A glutamate juts from one helix of the target, an Imm-5-like domain-containing protein from Bacillota, its negative charge set among oily isoleucines. Facing this mostly helical patch is a designed nanobody of 112 residues.

Target sequence: MDPRIYSWNTHEQQHRPSLPSPCKIKIQDDVALRLELEQVLEKLPHRSLAIWALEQASSFLIHLDSHLAEDPRIQQAIIVFEQRIARTCSAYEMRQAGFLANQLAKESVSERSKYAARTFAQAIAAGHMRGHAIVSADYSIKTINLIAPQKLEPVVTQRLKQIETAKKRRILTNV

Starting nanobody: EVQLVESGGGLVQAGGSLRLSCVASGIIERSWSMAWYRQPPGNERDWVATIRGGSTFYADSVKGRFTVSRDNAKNTLYLQMNSLEPEDTATYYCWDFSYEIWGQGTLVTVSS

Predicted starting complex, target first:
């Protein structure tokens, strides 16, 4: 699905007065855990949120189609992202990393690979706009839905891992 | 508290070698990605090399001359610098991605 159809960019621009944010894709999810995740994510400073998103998304790169698994754009995007967090690259360079990451989804053959690539691309995009982090997390759930259809246990496991790692990230930033 | 401490800098002749070390202390969890940056006098910090998991990545200016490595048992990141040039003169910094923390830096001066 084209991220530009997503209307929550308007929501992000206007401030987010309430949760949960709408999920614009159809996923089999645990609604209570998604809300809990968002509550934790909203407390993270932007860079910490972006780091969380990339670390969360990186575990999904194994689900890419084989012709994409070693694609140099993956590492190129990650390197630029890491430089952004270290404050050594421009917002323009970060946006170009996002374009490289989006090409992986466009070149995916399987639906599993497309949504794994979207998980990664949204995490890269979180480096410049917060709203991409929850979108990345939702795409990870879509990837799981495709791998294990009709099974909620792996969804709950992933959402709990997302919450756990976000809470750890918050502790690190409160040093 | 997590801290990064670099060592191994100094004065070296062009063409020489140095090995920098960065010892991490107070690590709660092993960092996924660590990097070396350098700041030449009067300039911004530039990325030099990254180690992420088992993979290494290098800036074009140092490829083939520098090697980054990590000793997990000693919580130490290394930068082996060979064929040093005067342009390599800089303060070298260790950086941890997960903790968002820099070391204090170690000065490398390469003389002609």
């Amino acid at each position: 699905m084209d991220p530009r159809i997503y209307s929550w960019n308007t929501h992000e621009q206007q401030h987010r007065p309430s949760l949960p944010s709408p999920c614009k894709i159809k996923i089999q999810d645990d609604v209570a855990l998604r809300l809990e995740l968002e509550q934790v994510l909203e407390k993270l400073p932007h860079r910490s949120l972006a780091i969380w998103a990339l670390e969360q998304a990186s575990s999904f790169l194994i689900h890419l189609d084989s012709h994409l698994a070693e694609d140099p754009r993956i590492q190129q995007a990650i390197i630029v992202f890491e430089q952004r967090i270290a404050r050594t690259c421009s917002a323009y360079e970060m946006r170009q990393a996002g374009f490289l990451a989006n090409q992986l989804a466009k070149e995916s053959v399987s639906e599993r690979s497309k949504y794994a690539a979207r998980t990664f691309a949204q995490a890269i995009a979180a480096g410049h706009m917060r709203g991409h982090a929850i979108v990345s997390a939702d795409y990870s759930i879509k990837t799981i839905n495709l791998i294990a259809p009709q099974k909620l246990e792996p969804v709950v496991t992933q959402r709990l891992k997302q919450i756990e790692t976000a809470k750890k990230r918050r502790i690190l930033t409160n040093v | 508290e997590v801290q990064l401490v670099e060592s191994g800098g100094g004065l070296v002749q062009a063409g020489g070698s140095l090995r920098l070390s960065c010892v991490a202390s107070g690590i709660i969890e092993r960092s996924w990605s660590m990097a070396w940056y350098r700041q030449p006098p009067g300039n911004e910090r530039d990325w030099v090399a990254t180690i992420r998991g088992g993979s290494t990545f290098y800036a074009d200016s140092v490829k083939g001359r520098f090697t980054v490595s990590r000793d997990n048992a000693k919580n130490t990141l290394y930068l082996q610098m060979n064929s040093l040039e005067p342009e390599d003169t800089a303060t070298y910094y260790c950086w941890d991605f997960s903790y968002e923390i820099w070391g204090q830096g170690t000065l490398v001066t390469v003389s002609s």

All structures and binding outcomes here are computed, not measured. Numbering runs sequentially along each chain and follows no antibody scheme.

That glutamate is the target's Glu82, and the nanobody initially meets it with Ser33, Arg52 and Phe97, one from each binding loop (CDR). Each variant makes two changes to the nanobody and is compared with the running best, which stays in place unless beaten.

## Positions 28 and 97

Is the effect of phenylalanine in place of Ile28 and serine in place of Phe97 positive, negative or null?

Prediction: Strongly negative.

Phe97 rests against the target's Ile51, Phe81, Glu82 and Ile85, while Ile28 has no stable contact. The variant cannot be placed reliably on the target, but small, polar serine probably leaves that largely oily patch uncovered.

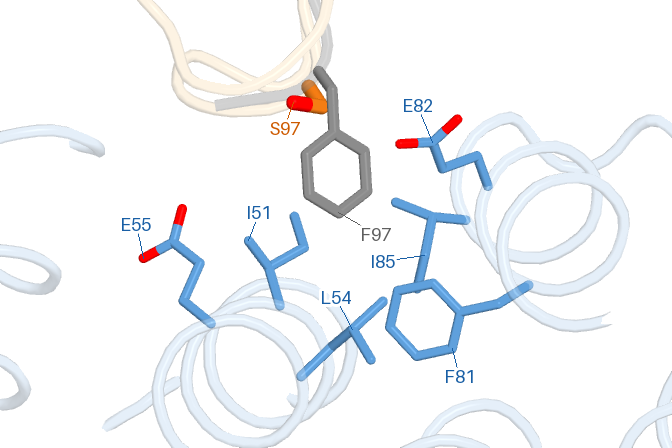
Serine in place of Phe97 near the target's Ile51, Phe81, Glu82 and Ile85, with the old side chain gray, the new one orange and target residues blue. Only one of the repeated predictions is pictured each time, with dashes for its possible hydrogen bonds; only those that persist from model to model count as bonds in the text.

## Positions 52 and 97

Do asparagine in place of Arg52 and isoleucine in place of Phe97 improve binding?

Prediction: No, a regression.

Arg52 hydrogen-bonds to the target's Gln75, lies against Ile78 and forms a salt bridge with Glu82. Asparagine is shorter and uncharged, so cannot make that bridge. The modelled complex is again too uncertain to show new contacts.

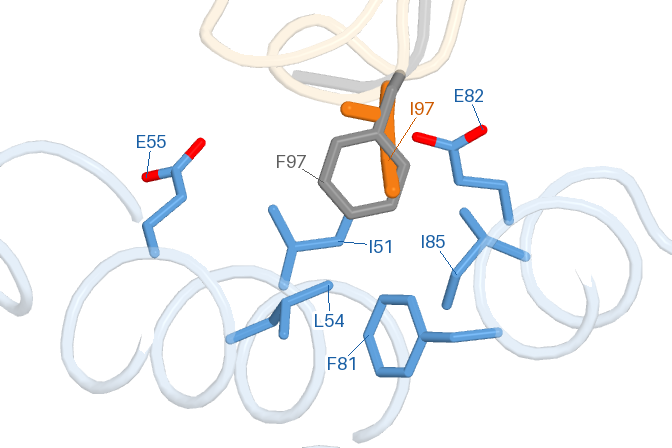
Isoleucine in place of Phe97, beside the target's Ile51, Phe81, Glu82 and Ile85.

## Positions 97 and 100

Do leucine in place of Phe97 and isoleucine in place of Glu100 loosen the binder's hold?

Prediction: No, the hold becomes much firmer.

Leu97 gives up the target's Phe81 but keeps Ile51, Glu82 and Ile85. Ile100 still touches Arg47 and Ile51, though the salt bridge to Arg47 and hydrogen bond to Ser48 vanish. Elsewhere, the binder's Trp32 reaches the target's Glu55 and Tyr37 reaches Gln83, while Ser98 loses its bond to Glu55.

Two nonpolar side chains around the target's Ile51 may be worth more than the lost polar bonds. Both changes carry forward as the running best.

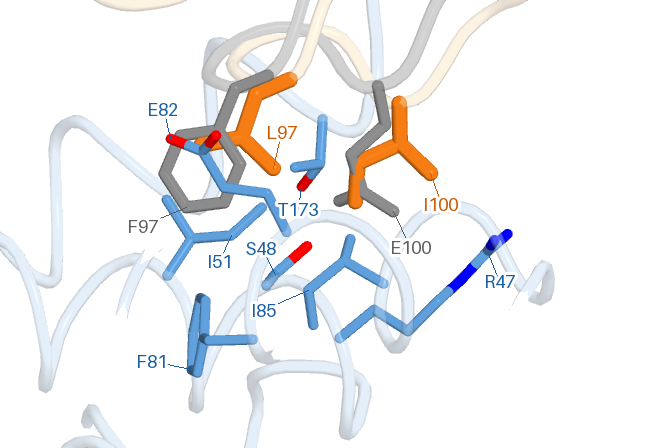
Leucine in place of Phe97 and isoleucine in place of Glu100, with the target's Arg47, Ser48, Ile51 and Ile85.

## Positions 28 and 29

Any binding penalty from proline in place of Ile28 and aspartate in place of Glu29?

Prediction: Yes, a penalty.

In the running best, both original residues touch the target's Leu172, and Ile28 also reaches Val175. Pro28 makes no lasting contact, and Asp29 pairs with Lys168 instead. The salt bridge apparently cannot repay the lost packing.

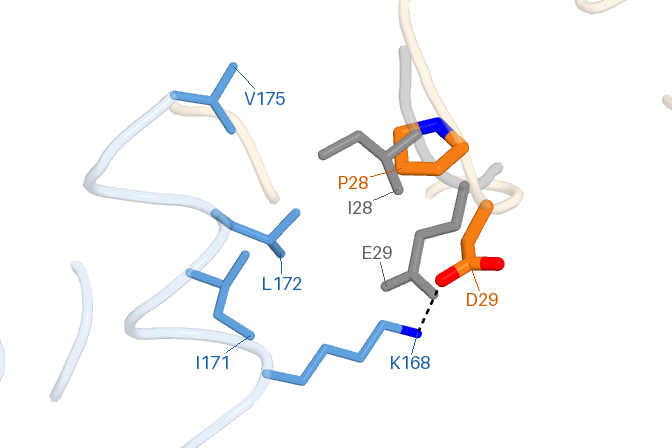
Proline in place of Ile28 and aspartate in place of Glu29, near the target's Lys168, Leu172 and Val175.

## Positions 99 and 100

Which way does affinity move with histidine in place of Tyr99 and asparagine in place of Ile100?

Prediction: Sharply down.

Tyr99 leans on the target's Leu172, which histidine only grazes. Asn100 leaves Ile51 and merely brushes Arg47 and Ile85. These more polar side chains seem to cover the oily surface poorly, despite new contacts from the binder's Trp32 and Trp95.

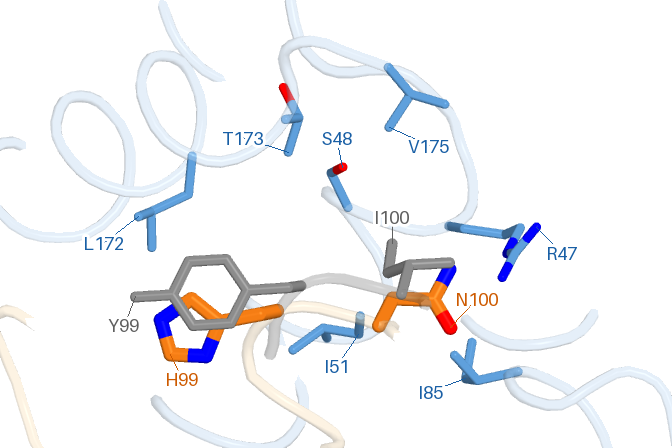
Histidine in place of Tyr99 and asparagine in place of Ile100, with the target's Arg47, Ile51 and Leu172.

## Positions 57 and 99

Are leucine in place of Phe57 and valine in place of Tyr99 an improvement?

Prediction: No, a large regression.

Leu57 keeps the ring's contacts with the target's Gln75 and Ile79, but Val99 scarcely reaches Leu172. Being hydrophobic may not be enough at position 99 without the size to match.

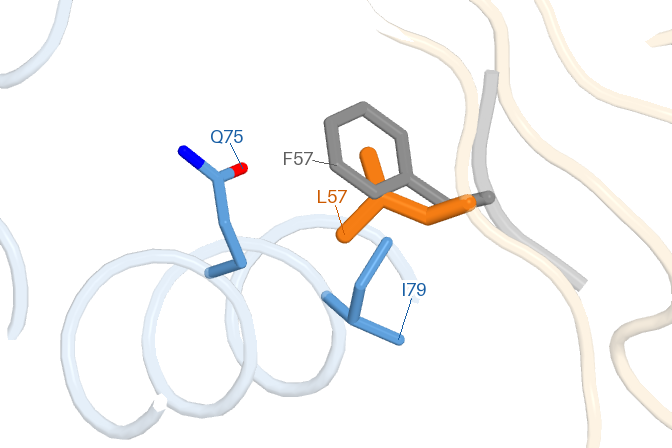
Leucine in place of Phe57, next to the target's Gln75 and Ile79.

## Positions 98 and 99

Do leucine in place of Ser98 and serine in place of Tyr99 weaken the grip?

Prediction: Yes, greatly.

Position 98 hydrogen-bonds to the target's Arg169 through the backbone, and leucine preserves this. Ser99 loses the target's Leu172, and the binder's Trp32 slips off Glu55. The missing tyrosine ring is a likely cause, though leucine may contribute.

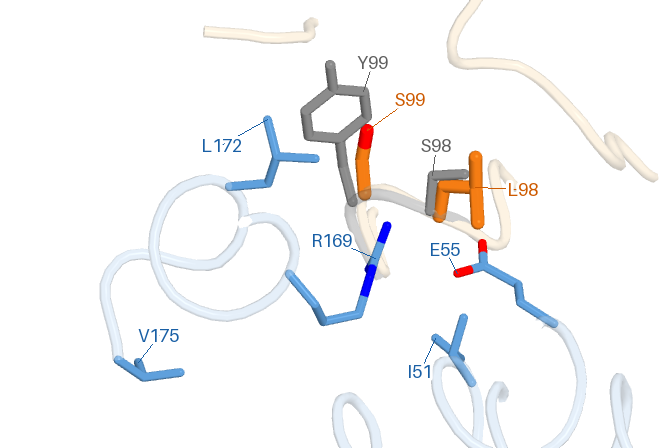
Leucine in place of Ser98 and serine in place of Tyr99, near the target's Glu55, Arg169 and Leu172.

## Positions 32 and 98

Is there a binding cost to isoleucine in place of Trp32 and threonine in place of Ser98?

Prediction: None, and no bonus either.

Ile32 meets the target's Glu55 as tryptophan does, and Thr98 keeps the backbone bond to Arg169. The smaller side chain seems sufficient at 32, but neither change is retained.

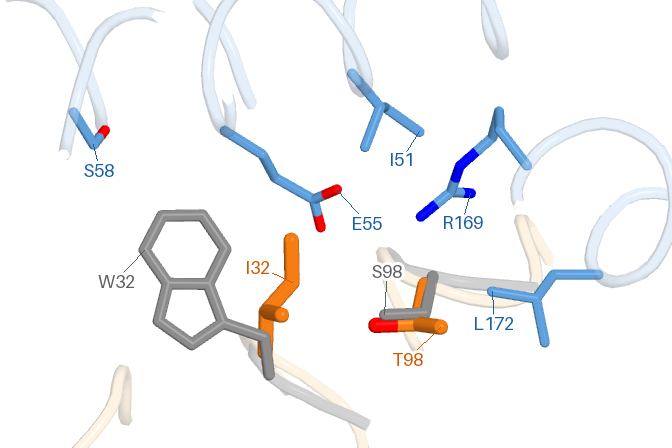
Isoleucine in place of Trp32 and threonine in place of Ser98, beside the target's Glu55 and Arg169.

## Positions 57 and 99 again

Do serine in place of Phe57 and arginine in place of Tyr99 raise affinity, lower it or leave it alone?

Prediction: They lower it steeply.

Ser57 hydrogen-bonds to the target's Gln75 but abandons Ile79. Arg99, long but charged, fails to settle on Leu172. One hydrogen bond looks like poor compensation for two aromatic rings.

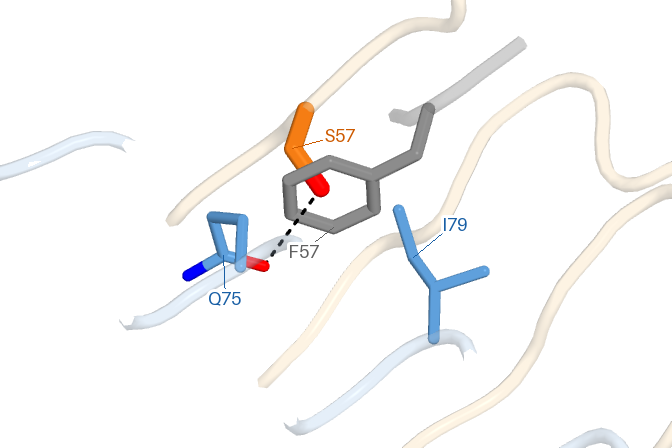
Serine in place of Phe57, with the target's Gln75 and Ile79.

## Positions 52 and 57

Do lysine in place of Arg52 and valine in place of Phe57 make a better binder?

Prediction: No, a much weaker one.

Lys52 keeps the target's Gln75 and Ile78 but loses the salt bridge to Glu82. Val57 still touches Gln75 and Ile79, with less surface to offer. Arginine's broad, forked tip may span partners that lysine's single amine cannot.

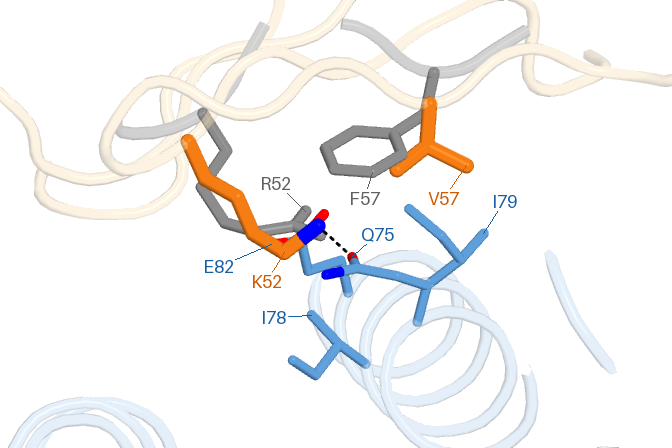
Lysine in place of Arg52 and valine in place of Phe57, facing the target's Gln75, Ile78, Ile79 and Glu82.

## Positions 32 and 100

Is the hold reduced by valine in place of Trp32 and glutamate in place of Ile100?

Prediction: Yes, by a lot.

Val32 falls away from the target's Glu55. The restored Glu100 still touches Ile51, forms salt bridges with Arg47 and Arg169, and hydrogen-bonds to Ser48. Charged groups pay to shed water, which may cancel those gains, although valine could also explain the drop.

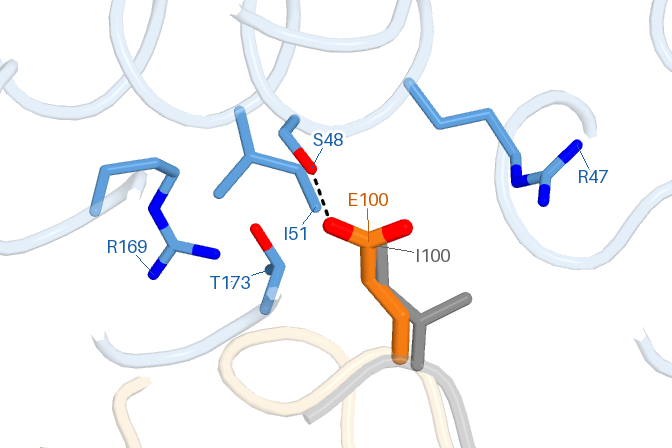
Glutamate in place of Ile100, among the target's Arg47, Ser48, Ile51 and Arg169.

## Positions 29 and 52

Any penalty from aspartate in place of Glu29 and glycine in place of Arg52?

Prediction: Yes, a heavy one.

Asp29 again trades the target's Leu172 for Lys168. Glycine has no side chain, so arginine's contacts with Gln75, Ile78 and Glu82 all disappear. The binder's Thr50 picks up a hydrogen bond to Glu82, apparently a poor substitute.

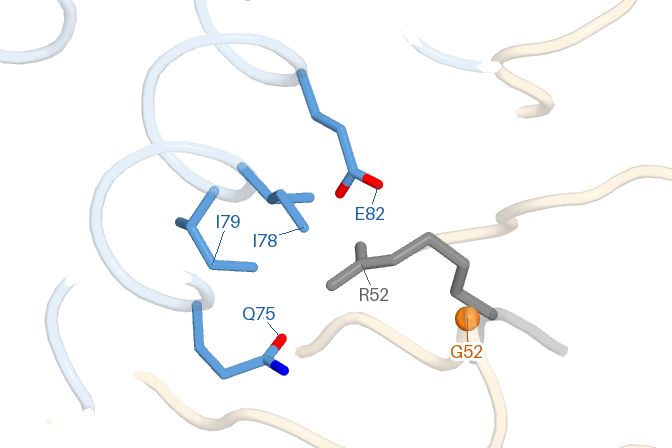
Glycine in place of Arg52, opposite the target's Gln75, Ile78 and Glu82.

## Positions 95 and 97

What is the effect on affinity of tyrosine in place of Trp95 and isoleucine in place of Leu97?

Prediction: Negative.

Trp95 covers the target's Ile85 and Ala86. Tyrosine keeps Ala86 and hydrogen-bonds to its backbone, but loses Ile85. Ile97 adds Phe81 to leucine's contacts, yet the binder's Trp32 and Tyr37 let go of the target's Glu55 and Gln83. The new shapes may seat the nanobody less snugly.

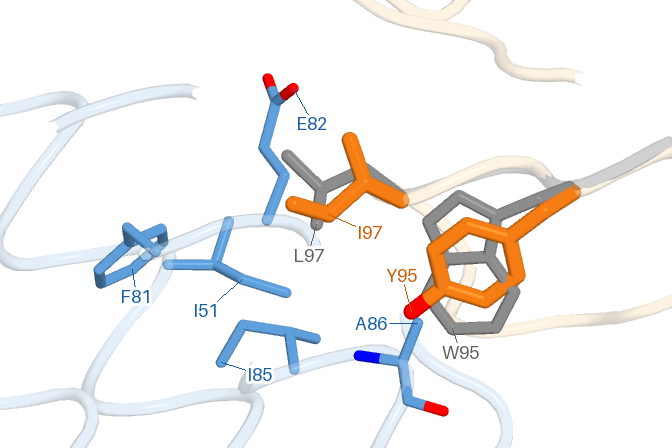
Tyrosine in place of Trp95 and isoleucine in place of Leu97, near the target's Phe81, Ile85 and Ala86.

## Positions 32 and 55

Do isoleucine in place of Trp32 and glycine in place of Ser55 improve binding?

Prediction: Yes, an improvement.

Ile32 maintains contact with the target's Glu55, while the binder's position 55 has no stable contact before or after. The binder's Thr50 now touches the target's Ile79, and Ile100 reaches Thr173.

Isoleucine at 32 brought no gain alongside Thr98, so glycine may help by letting CDR2 relax, but the contacts do not establish this. Both changes enter the running best.

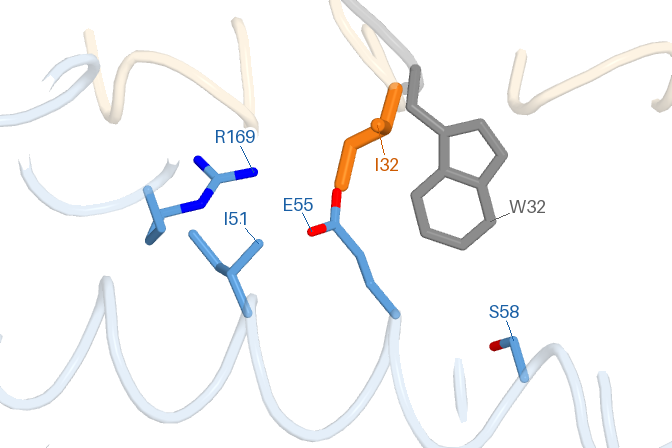
Isoleucine in place of Trp32, beside the target's Ile51, Glu55 and Ser58.

## Positions 54 and 98

Do serine in place of Gly54 and threonine in place of Ser98 loosen the hold?

Prediction: No, it is essentially unaffected.

Neither residue at 54 engages the target consistently, and Thr98 preserves the backbone bond to the target's Arg169. The running best stands.

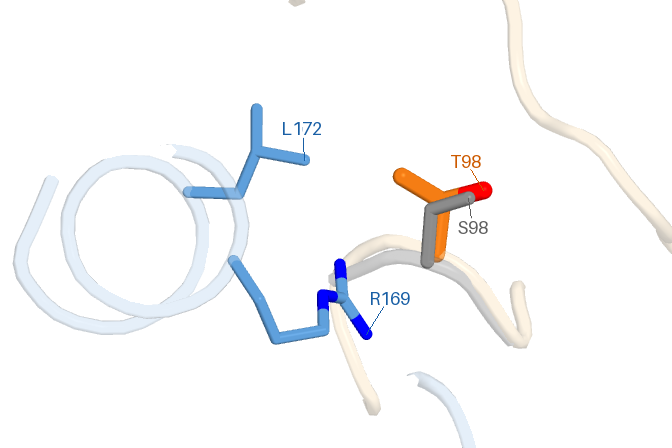
Threonine in place of Ser98, near the target's Arg169 and Leu172.

## Positions 52 and 57 again

Does binding pay a price for histidine in place of Arg52 and methionine in place of Phe57?

Prediction: Yes, it does.

Met57 retains the target's Gln75 and Ile79. His52, shorter than arginine and mostly neutral, keeps only Ile78. Losing the bonds to Gln75 and Glu82 is the likelier cause.

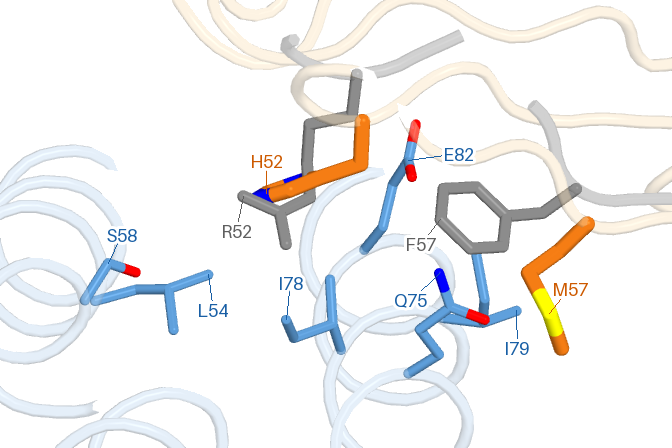
Histidine in place of Arg52 and methionine in place of Phe57, with the target's Gln75, Ile78, Ile79 and Glu82.

## Positions 30 and 98

Is the effect of proline in place of Arg30 and threonine in place of Ser98 positive, negative or null?

Prediction: About null.

Position 30 has no regular partner on the target either way, and the backbone bond from 98 to the target's Arg169 survives. Neither change is kept.

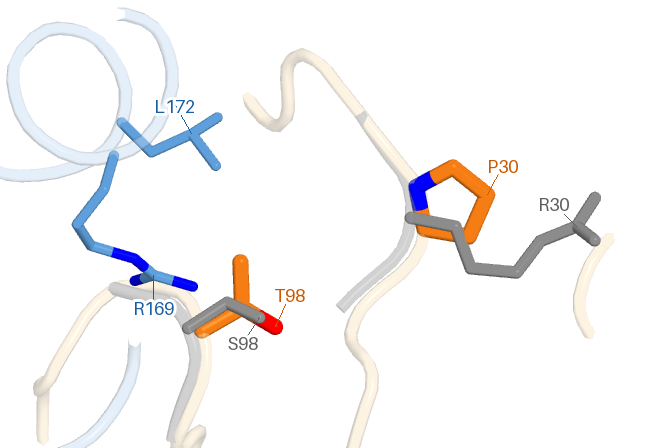
Proline in place of Arg30 and threonine in place of Ser98, with the target's Arg169 and Leu172.

## Positions 34 and 98

Do glutamine in place of Met34 and threonine in place of Ser98 represent an improvement?

Prediction: No; binding is about the same.

Neither methionine nor glutamine makes a lasting contact with the target, and Thr98 again holds the target's Arg169 through the backbone. The running best is unchanged.

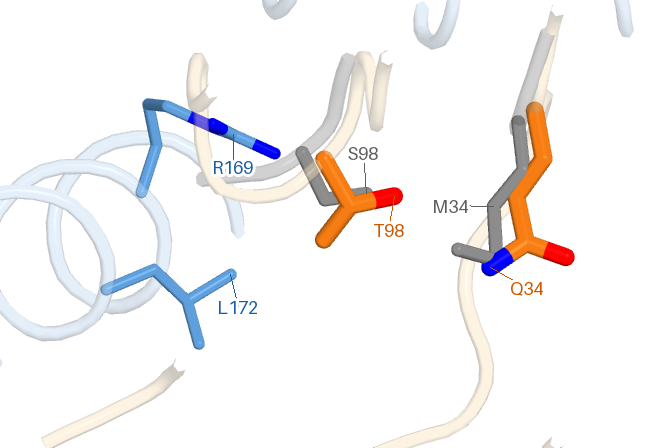
Glutamine in place of Met34 and threonine in place of Ser98, with the target's Arg169 and Leu172.

## What this target wants

The best design overall carries Ile32, Gly55, Leu97 and Ile100. Its interface is modelled with confidence, and it is predicted to bind far better than the start.

Final nanobody: EVQLVESGGGLVQAGGSLRLSCVASGIIERSISMAWYRQPPGNERDWVATIRGGGTFYADSVKGRFTVSRDNAKNTLYLQMNSLEPEDTATYYCWDLSYIIWGQGTLVTVSS

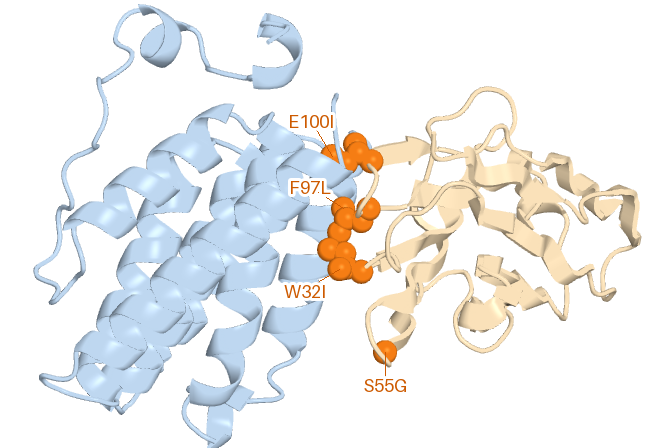
The final complex, with the target pale blue, the binder pale orange and side chains that differ from the start as orange spheres.

Because changes came in pairs, preferences at single positions are inferences. The predictions favor nonpolar coverage around a few polar anchors. In CDR3, that means leucine at 97 and isoleucine at 100 over the target's Ile51, tryptophan at 95 on Ile85 and Ala86, and tyrosine at 99 on Leu172. The binder's Ile28 adds cover on Leu172, and Phe57 covers the target's Ile79.

The target's Glu82 is best met by arginine at 52, which also bonds to Gln75, with the binder's Ser33 supplying a hydrogen bond. Position 98 works through its backbone and accepts serine or threonine. Isoleucine at 32 is favored together with glycine at 55, while 30, 34 and 54 tolerate the substitutions tried.

The predictions argue against replacing Arg52, removing the aromatic side chains at 57, 95 and 99, or giving up hydrophobic packing for an extra salt bridge or hydrogen bond.